# A minibinder against the chi subunit of DNA polymerase III

The target was the chi subunit of DNA polymerase III, the bacterial replicative polymerase, from Betaproteobacteria.

Target sequence: MTRIEFFFNVEDKLRKVAELSGAAVGKGRKLMVLTPDRETAARLGHVLWTQAPTGFLPHCRLDHALAAETPILIDWNAGQVPHHDVLINLQQSQPAFFSRFTRLIEIVGADEEDKVHARARYKFYRDRGYELRSFDASGAAL

Starting binder, 63 residues: GPFDGLEPVSEDPVAPDDVPEEFKRAKEPIENRGSDGYDYFIWARFDPKTKLYEVQTYRRKQQ

Predicted structure:
């Protein structure tokens, strides 16, 4: 059953994603990052080239021929996802396919709109019996 | 070569659309400061046979 982790009050979501992705890739995990739009996906890609904690982190779009072999997939569209280890959600609604992953990471910003949507997602998962863990932006348990 | 004295980390094929323009234009490795005590050196070279970039990553321990 998918383990769900919320990170709250994250000031720089893309830097947080790069940190989490680098750690997961270092452990041999493969990830899907679901972004709200094309522009955010492009910005994340650049962050993974220039600001990852351990240099370059390989990534591509979901529909690319290299998708199954690439450790980090970044897309804003839902589709057939070849990875099953880690899903990182940057959208406001729960990903329809989240239960296909071992681990779901929810990133919540500091603004009120983001918190409102995050509370709805939290309730959605809790009402369905998923184990939920909460962390502050630094990764300390709440 | 451009990586003399550096420790190899990885070689990765990357689609052209996923390579930032500054890395496509670079004539030498681009340096990134890692948070793990290493400096990283990244060079993306286009391979016309595969139509992909081959991305080489090397590192050196920070002082």
């Amino acid at each position: 059953m998918t383990r769900i982790e919320f990170f709250f009050n994250v000031e720089d979501k893309l830097r947080k994603v790069a940190e989490l992705s680098g750690a997961a890739v270092g452990k041999g995990r493969k990830l899907m990052v679901l972004t709200p739009d094309r522009e955010t996906a492009a910005r994340l890609g650049h962050v993974l080239w220039t600001q990852a904690p351990t240099g370059f982190l390989p990534h591509c779009r979901l529909d690319h021929a290299l998708a199954a072999e690439t450790p980090i997939l970044i897309d804003w569209n839902a589709g057939q996802v070849p990875h099953h280890d880690v899903l990182i959600n940057l959208q406001q609604s729960q990903p329809a396919f989240f239960s296909r992953f071992t681990r779901l990471i929810e990133i919540v910003g500091a603004d009120e709109e983001d918190k409102v949507h995050a509370r709805a997602r939290y309730k959605f998962y809790r009402d369905r019996g998923y184990e939920l863990r909460s962390f502050d932006a630094s990764g300390a348990a709440l | 070569g451009p990586f003399d004295g550096l420790e190899p980390v990885s070689e990765d094929p990357v689609a052209p659309d996923d390579v930032p323009e500054e890395f496509k234009r670079a004539k030498e490795p681009i340096e990134n400061r890692g948070s793990d005590g290493y400096d990283y050196f990244i060079w993306a070279r286009f391979d016309p046979k595969t139509k992909l970039y081959e991305v080489q990553t090397y590192r050196r321990k920070q002082q």

The site on the target comprised helical residues, including H46, W49 and T50, a loop running from A52 through F56 to C60, and a further stretch from H64 to P71. All structures and binding outcomes described here came from computational prediction, not from experiment.

Each round edited the binder and compared the variant with the baseline, the best design up to that point. The starting binder was the first baseline.

## Round 1: P20→L and L52→A

Binder P20, in a loop, lay against target H46 and W49, while L52, in strand 4, touched target L66. With both replaced, predicted binding was weaker, and the edits were dropped. The variant could not be placed reliably on the target. Losing the rigid proline ring or shortening the leucine could each have loosened a nonpolar contact.

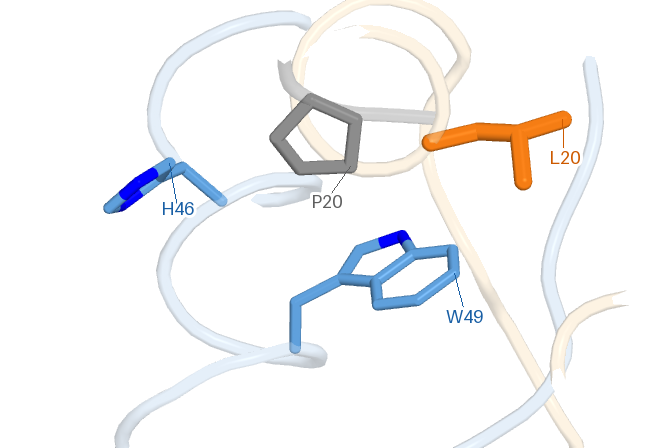
P20→L overlaid on the baseline pose near H46 and W49, with the old side chain gray, the new one orange and target residues blue. Each close-up shows one of several predicted models, with close polar atoms joined by dashes; the discussion ignores those that don't recur across predictions.

## Round 2: Y40→N

Y40 extended from binder strand 3 onto target T54 and G55. Asparagine came out behind in the prediction and was discarded. Its binding mode was uncertain, but a small amide probably could not cover the flat surface that glycine leaves open to a ring.

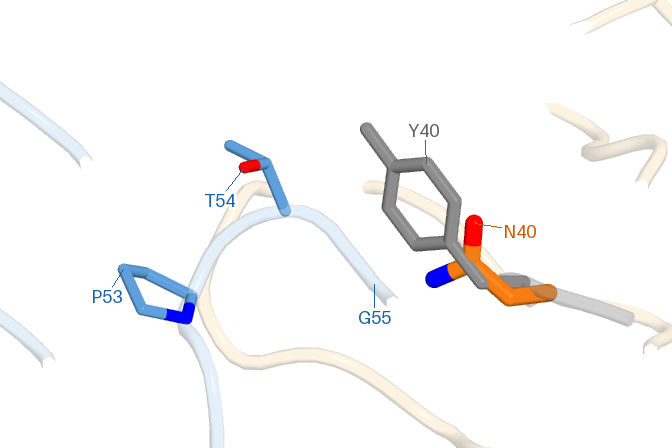
Y40→N overlaid on the baseline pose, with target P53, T54 and G55.

## Round 3: D12→G and Y40→F

Binder D12, in strand 1, rested on target P58, and Y40 covered target T54 and G55. The pair of edits was predicted to be deleterious and was not kept. No dependable complex emerged. Phenylalanine preserved the ring, so the missing hydroxyl, the loss of the side chain at position 12, or both may have mattered.

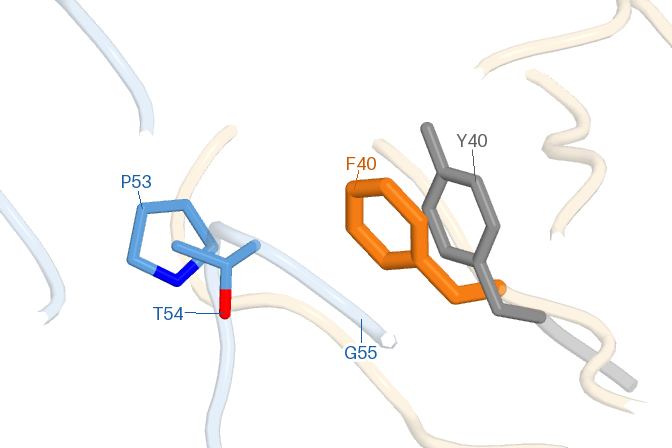
Y40→F beside target P53, T54 and G55.

## Round 4: P20→E and T57→S

Binder P20 contacted target H46 and W49, whereas T57, in strand 4, only grazed target F56. Predicted affinity was lower, and the baseline stood. The variant's position was unresolved. A flexible, charged glutamate seemed a poor substitute for proline against aromatic rings, although the serine may have contributed.

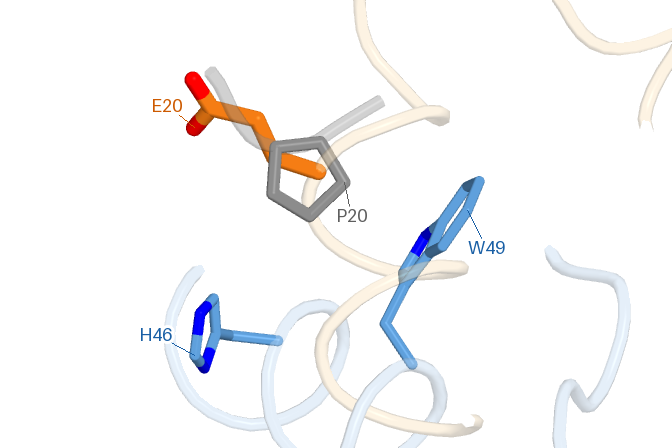
P20→E overlaid on the baseline pose, with target H46 and W49.

## Round 5: E22→N and D36→S

E22, in the binder's helix, hydrogen-bonded to target H46, and loop residue D36 leaned on target T54. Predicted binding was reduced, so neither edit was retained. There was no trustworthy pose to inspect. Both replacements were shorter and uncharged, and may have fallen short of their partners.

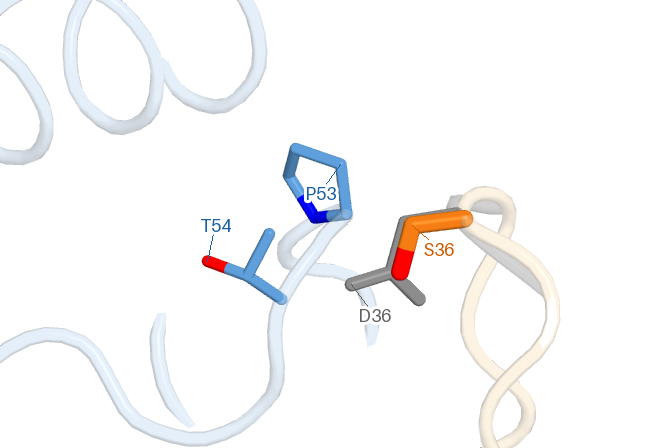
D36→S overlaid on the baseline pose, with target P53 and T54.

## Round 6: Y40→K

The binder's tyrosine over target T54 and G55 was exchanged for lysine. This variant fell behind in the prediction and was set aside. Its docking was uncertain. Lysine has length but no flat face, which again suggested that the tyrosine's shape suited this loop.

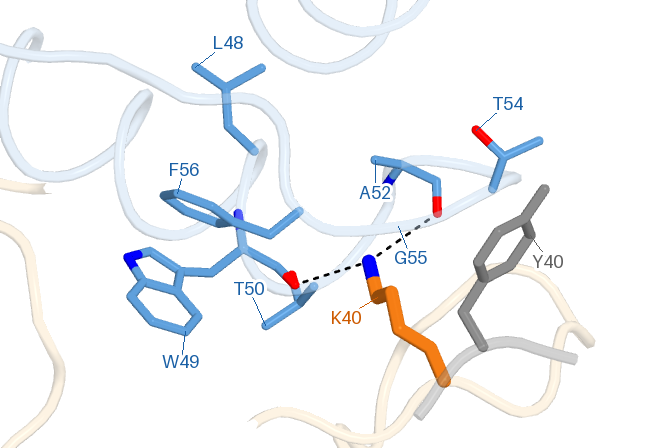
Y40→K with surrounding target residues, including W49, T54, G55 and F56.

## Round 7: A15→V and V19→D

In one binder loop, A15 touched target H64 and V19 touched target W49. Predicted binding was weaker with the two edits, and they were rejected. No clear arrangement was found for the complex. Burying a carboxylate against tryptophan would be costly, though the bulkier valine at position 15 could also have interfered.

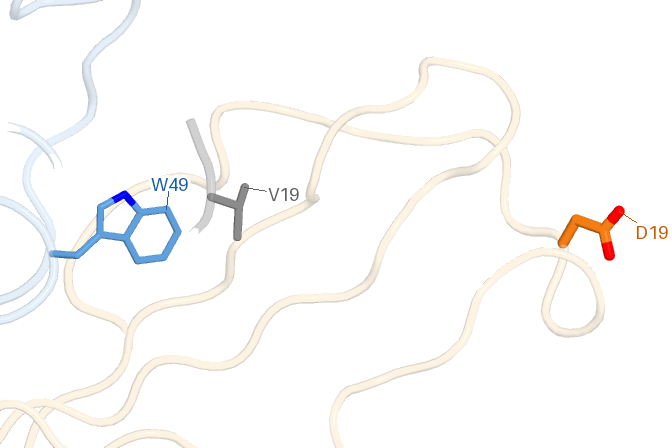
V19→D overlaid on the baseline pose, with target W49.

## Round 8: D12→K and D18→N

Binder D12 met target P58, and loop residue D18 hydrogen-bonded through its backbone to target W49. The variant had lower predicted affinity and was abandoned. It lacked a reliable pose, leaving the cause open, especially since asparagine could in principle make the same backbone bond.

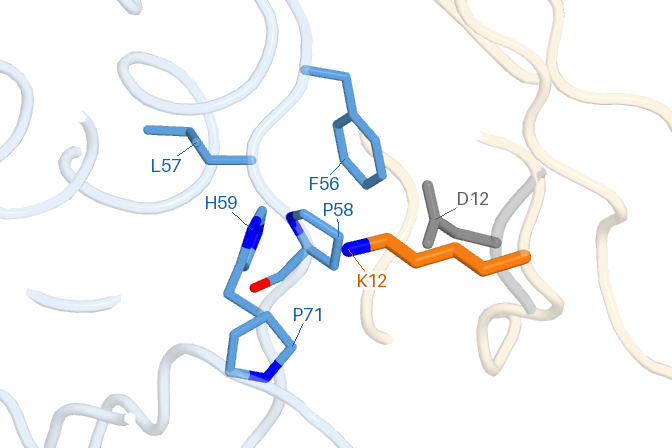
D12→K near target F56, P58, H59 and P71.

## Round 9: Y40→V and V55→T

Binder Y40 lay over target T54 and G55, while V55, in strand 4, pressed against target W49 and F56. Together the edits were predicted to be deleterious, and the starting binder remained the baseline. The modelled placement was unreliable. Valine removed a broad ring and threonine introduced a hydroxyl at an aromatic contact, either a plausible cost.

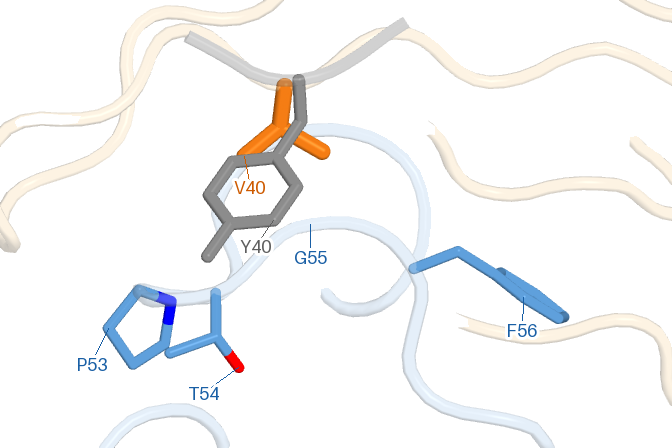
Y40→V overlaid on the baseline pose, with target T54, G55 and F56.

## Round 10: D12→W and A15→G

Binder D12 had contacted target P58, and A15 target H64. Predicted binding was stronger, and this variant became the baseline. W12 kept the P58 contact and reached target E69 and P71, while G15 only brushed H64. An indole stacks well on proline rings, offering surface that aspartate, glycine and lysine lack. That was a likely explanation, but the glycine at position 15 may have helped too.

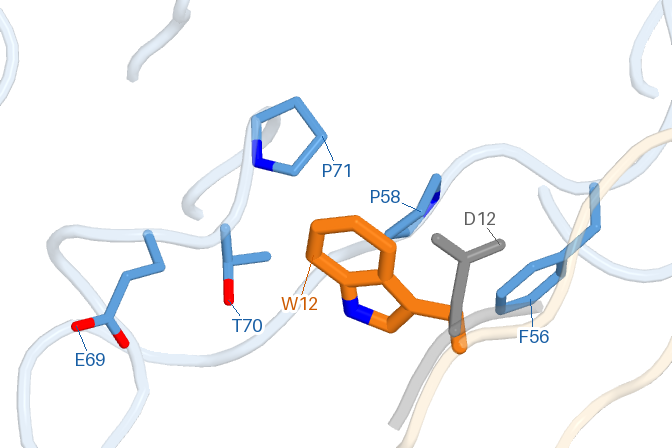
D12→W with target F56, P58, E69 and P71.

## Round 11: D18→T

Binder D18 held target W49 by a backbone hydrogen bond. With threonine, predicted binding was essentially unchanged, and aspartate stayed. T18 made the same bond, consistent with an interaction that depended little on the side chain.

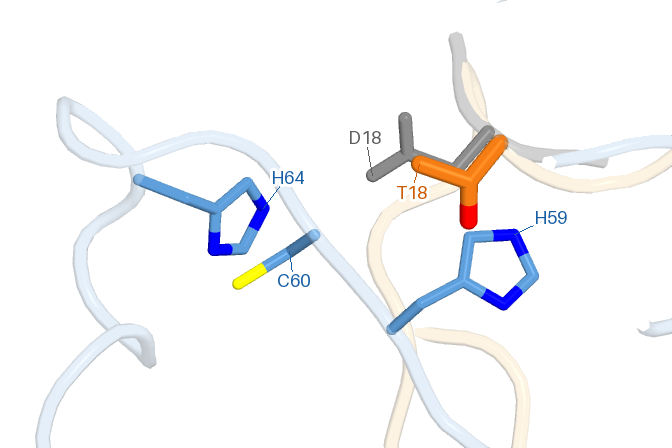
D18→T beside target H59, C60 and H64.

## Round 12: A44→P

A44, in binder strand 3, sat against target W49. Proline came out far ahead in the prediction and joined the baseline. P44 still touched W49, which gained a contact with binder I30 and lost one with V14, while binder D18 now reached target C60. The proline ring probably fitted the indole more fully and may have fixed the local backbone in a favorable shape.

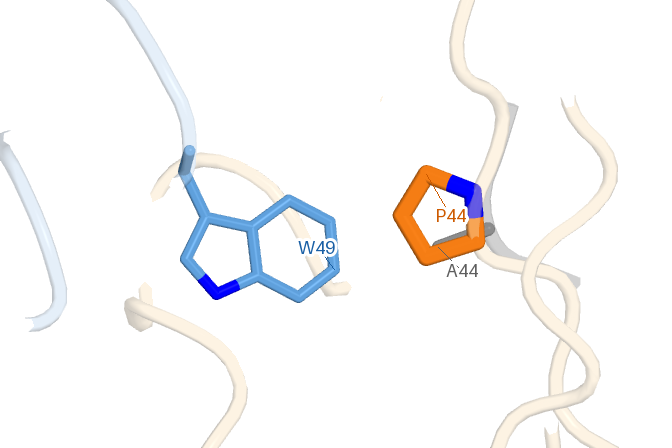
A44→P against target W49.

## Round 13: V19→L and Q56→R

Binder V19 touched target W49, whereas Q56, in strand 4, had no persistent partner on the target. Predicted affinity was much lower, and the edits were discarded. L19 still met W49 and R56 made no lasting contact, but the binder shifted. It lost the hydrogen bonds from D18 to target W49 and E22 to target H46, along with F23's contact with target T50. The longer leucine may have pushed this segment out of place.

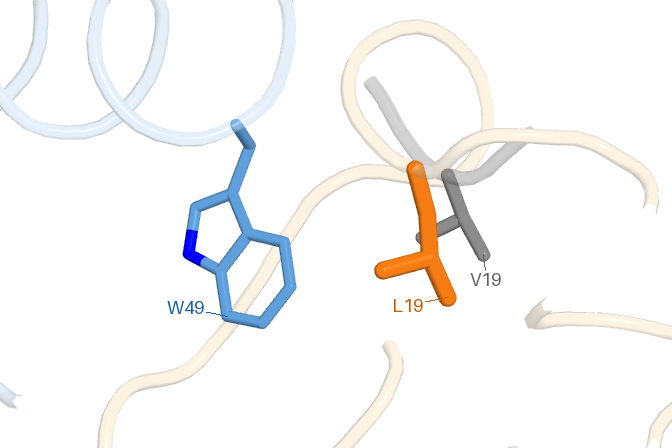
V19→L beside target W49, with the old binder overlaid on the new pose.

## Round 14: G15→P and S35→D

Binder G15 skimmed target H64. Loop residue S35 bonded to the backbone of target P53 through both its own backbone and its hydroxyl. Predicted binding was sharply reduced, so the baseline held. P15 touched target C60, H64 and L66, yet the added contacts did not translate into a gain. D35 kept the backbone bond and lay against P53 but lost the side-chain bond, probably because a carboxylate cannot donate to a carbonyl. Proline could also have strained its loop.

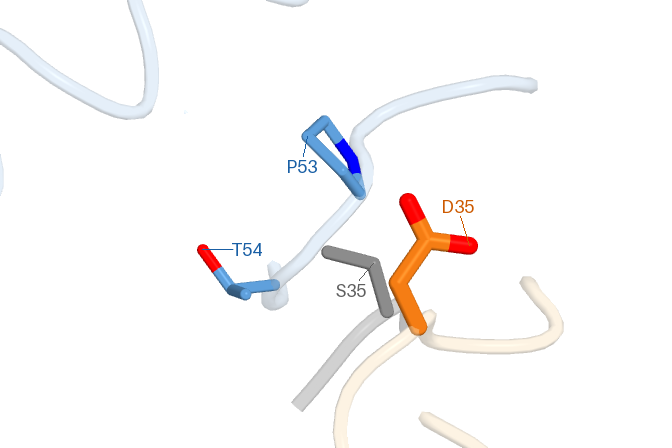
S35→D with target P53 and T54.

## Round 15: G34→A and P44→V

Binder G34, in a loop, made glancing contact with target P53, and P44 rested on target W49. The variant finished far behind in the prediction and was dropped. Both new residues kept those contacts, but binder I30 left W49 and D18 left target C60. Binder N32 switched its hydrogen bond from the backbone of target W49 to that of A52. The lost packing was what proline had brought, pointing to position 44, although alanine may have distorted the loop.

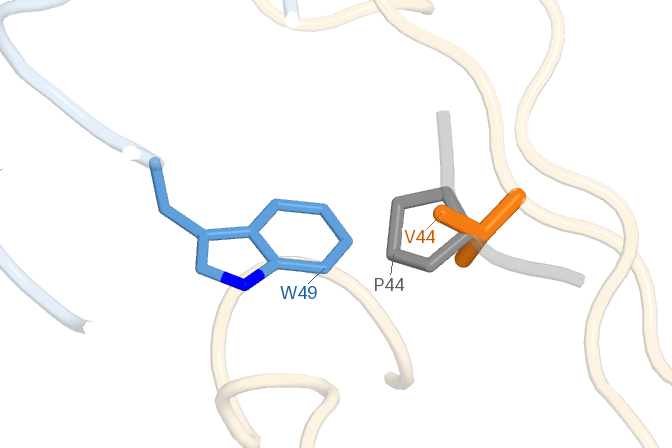
P44→V against target W49.

## Round 16: E54→K and Q56→R

Neither E54 nor Q56, both in binder strand 4, touched the target consistently. The edits were predicted to be beneficial and entered the baseline. The new residues also made no lasting contact, and binder I30 lost touch with target W49, so the contacts did not explain the gain. Added positive charge may have acted indirectly. The presence of R56 here made leucine the likelier cause of the result in round 13.

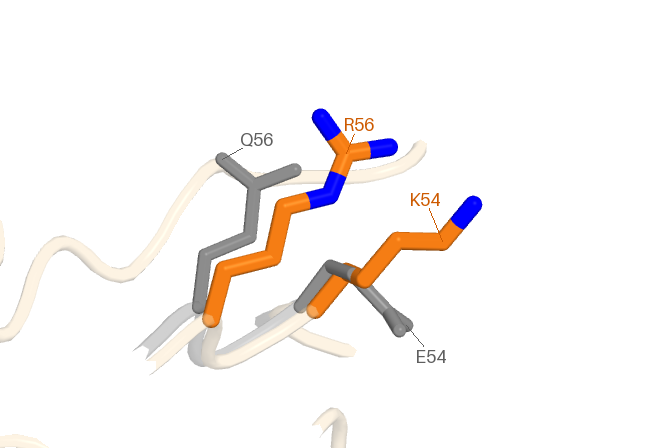
E54→K and Q56→R, with no target residue near enough to be drawn.

## Round 17: V19→P and E22→F

Binder V19 lay on target W49, and E22 hydrogen-bonded to target H46. Predicted binding was far weaker, and the edits were not adopted. P19 still touched W49, but F22 found no stable partner. The binder moved, losing F23's contact with target T50 and N32's bond to the target W49 backbone. Removal of the polar anchor, a constrained loop, or both could have been responsible.

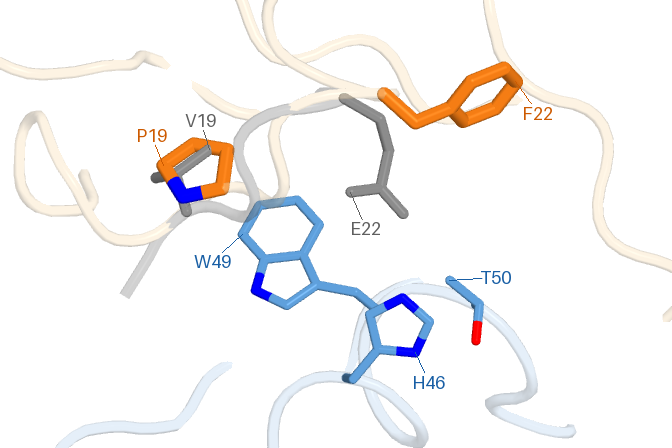
V19→P and E22→F with target H46, W49 and T50.

## The final design and what the target favored

The best design came from round 16 and carried D12→W, A15→G, A44→P, E54→K and Q56→R. Its predicted binding was much stronger than that of the starting binder, and its interface was modelled with confidence.

Final sequence: GPFDGLEPVSEWPVGPDDVPEEFKRAKEPIENRGSDGYDYFIWPRFDPKTKLYKVRTYRRKQQ

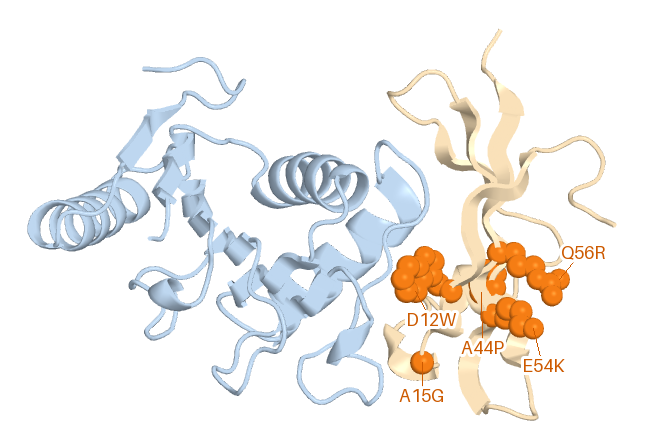
The final complex, with the target pale blue, the binder pale orange and side chains that differ from the start as orange spheres.

The predictions favored a close nonpolar fit around target W49 and F56. Binder V19, P20, F23, I42, P44 and V55 surrounded the tryptophan, with proline at 44 the clearest single gain. Alongside, they favored tryptophan at binder position 12, finally resting on target F56, P58 and P71, together with glycine at 15, and tyrosine at 40 over target T54 and G55.

Hydrogen bonds framed this core: binder E22 to target H46, N32 to the target W49 backbone, and the S35 backbone and hydroxyl to target P53. Binder position 18 bonded through its backbone and tolerated threonine. Lysine at 54 with arginine at 56 was favored without direct contact.

The predictions argued against replacing binder Y40 with asparagine or lysine. More tentatively, since those edits came in pairs, they argued against polar residues facing target W49, any tested departure from binder V19 or P20, and removing the hydrogen-bonding side chains of binder E22 and S35.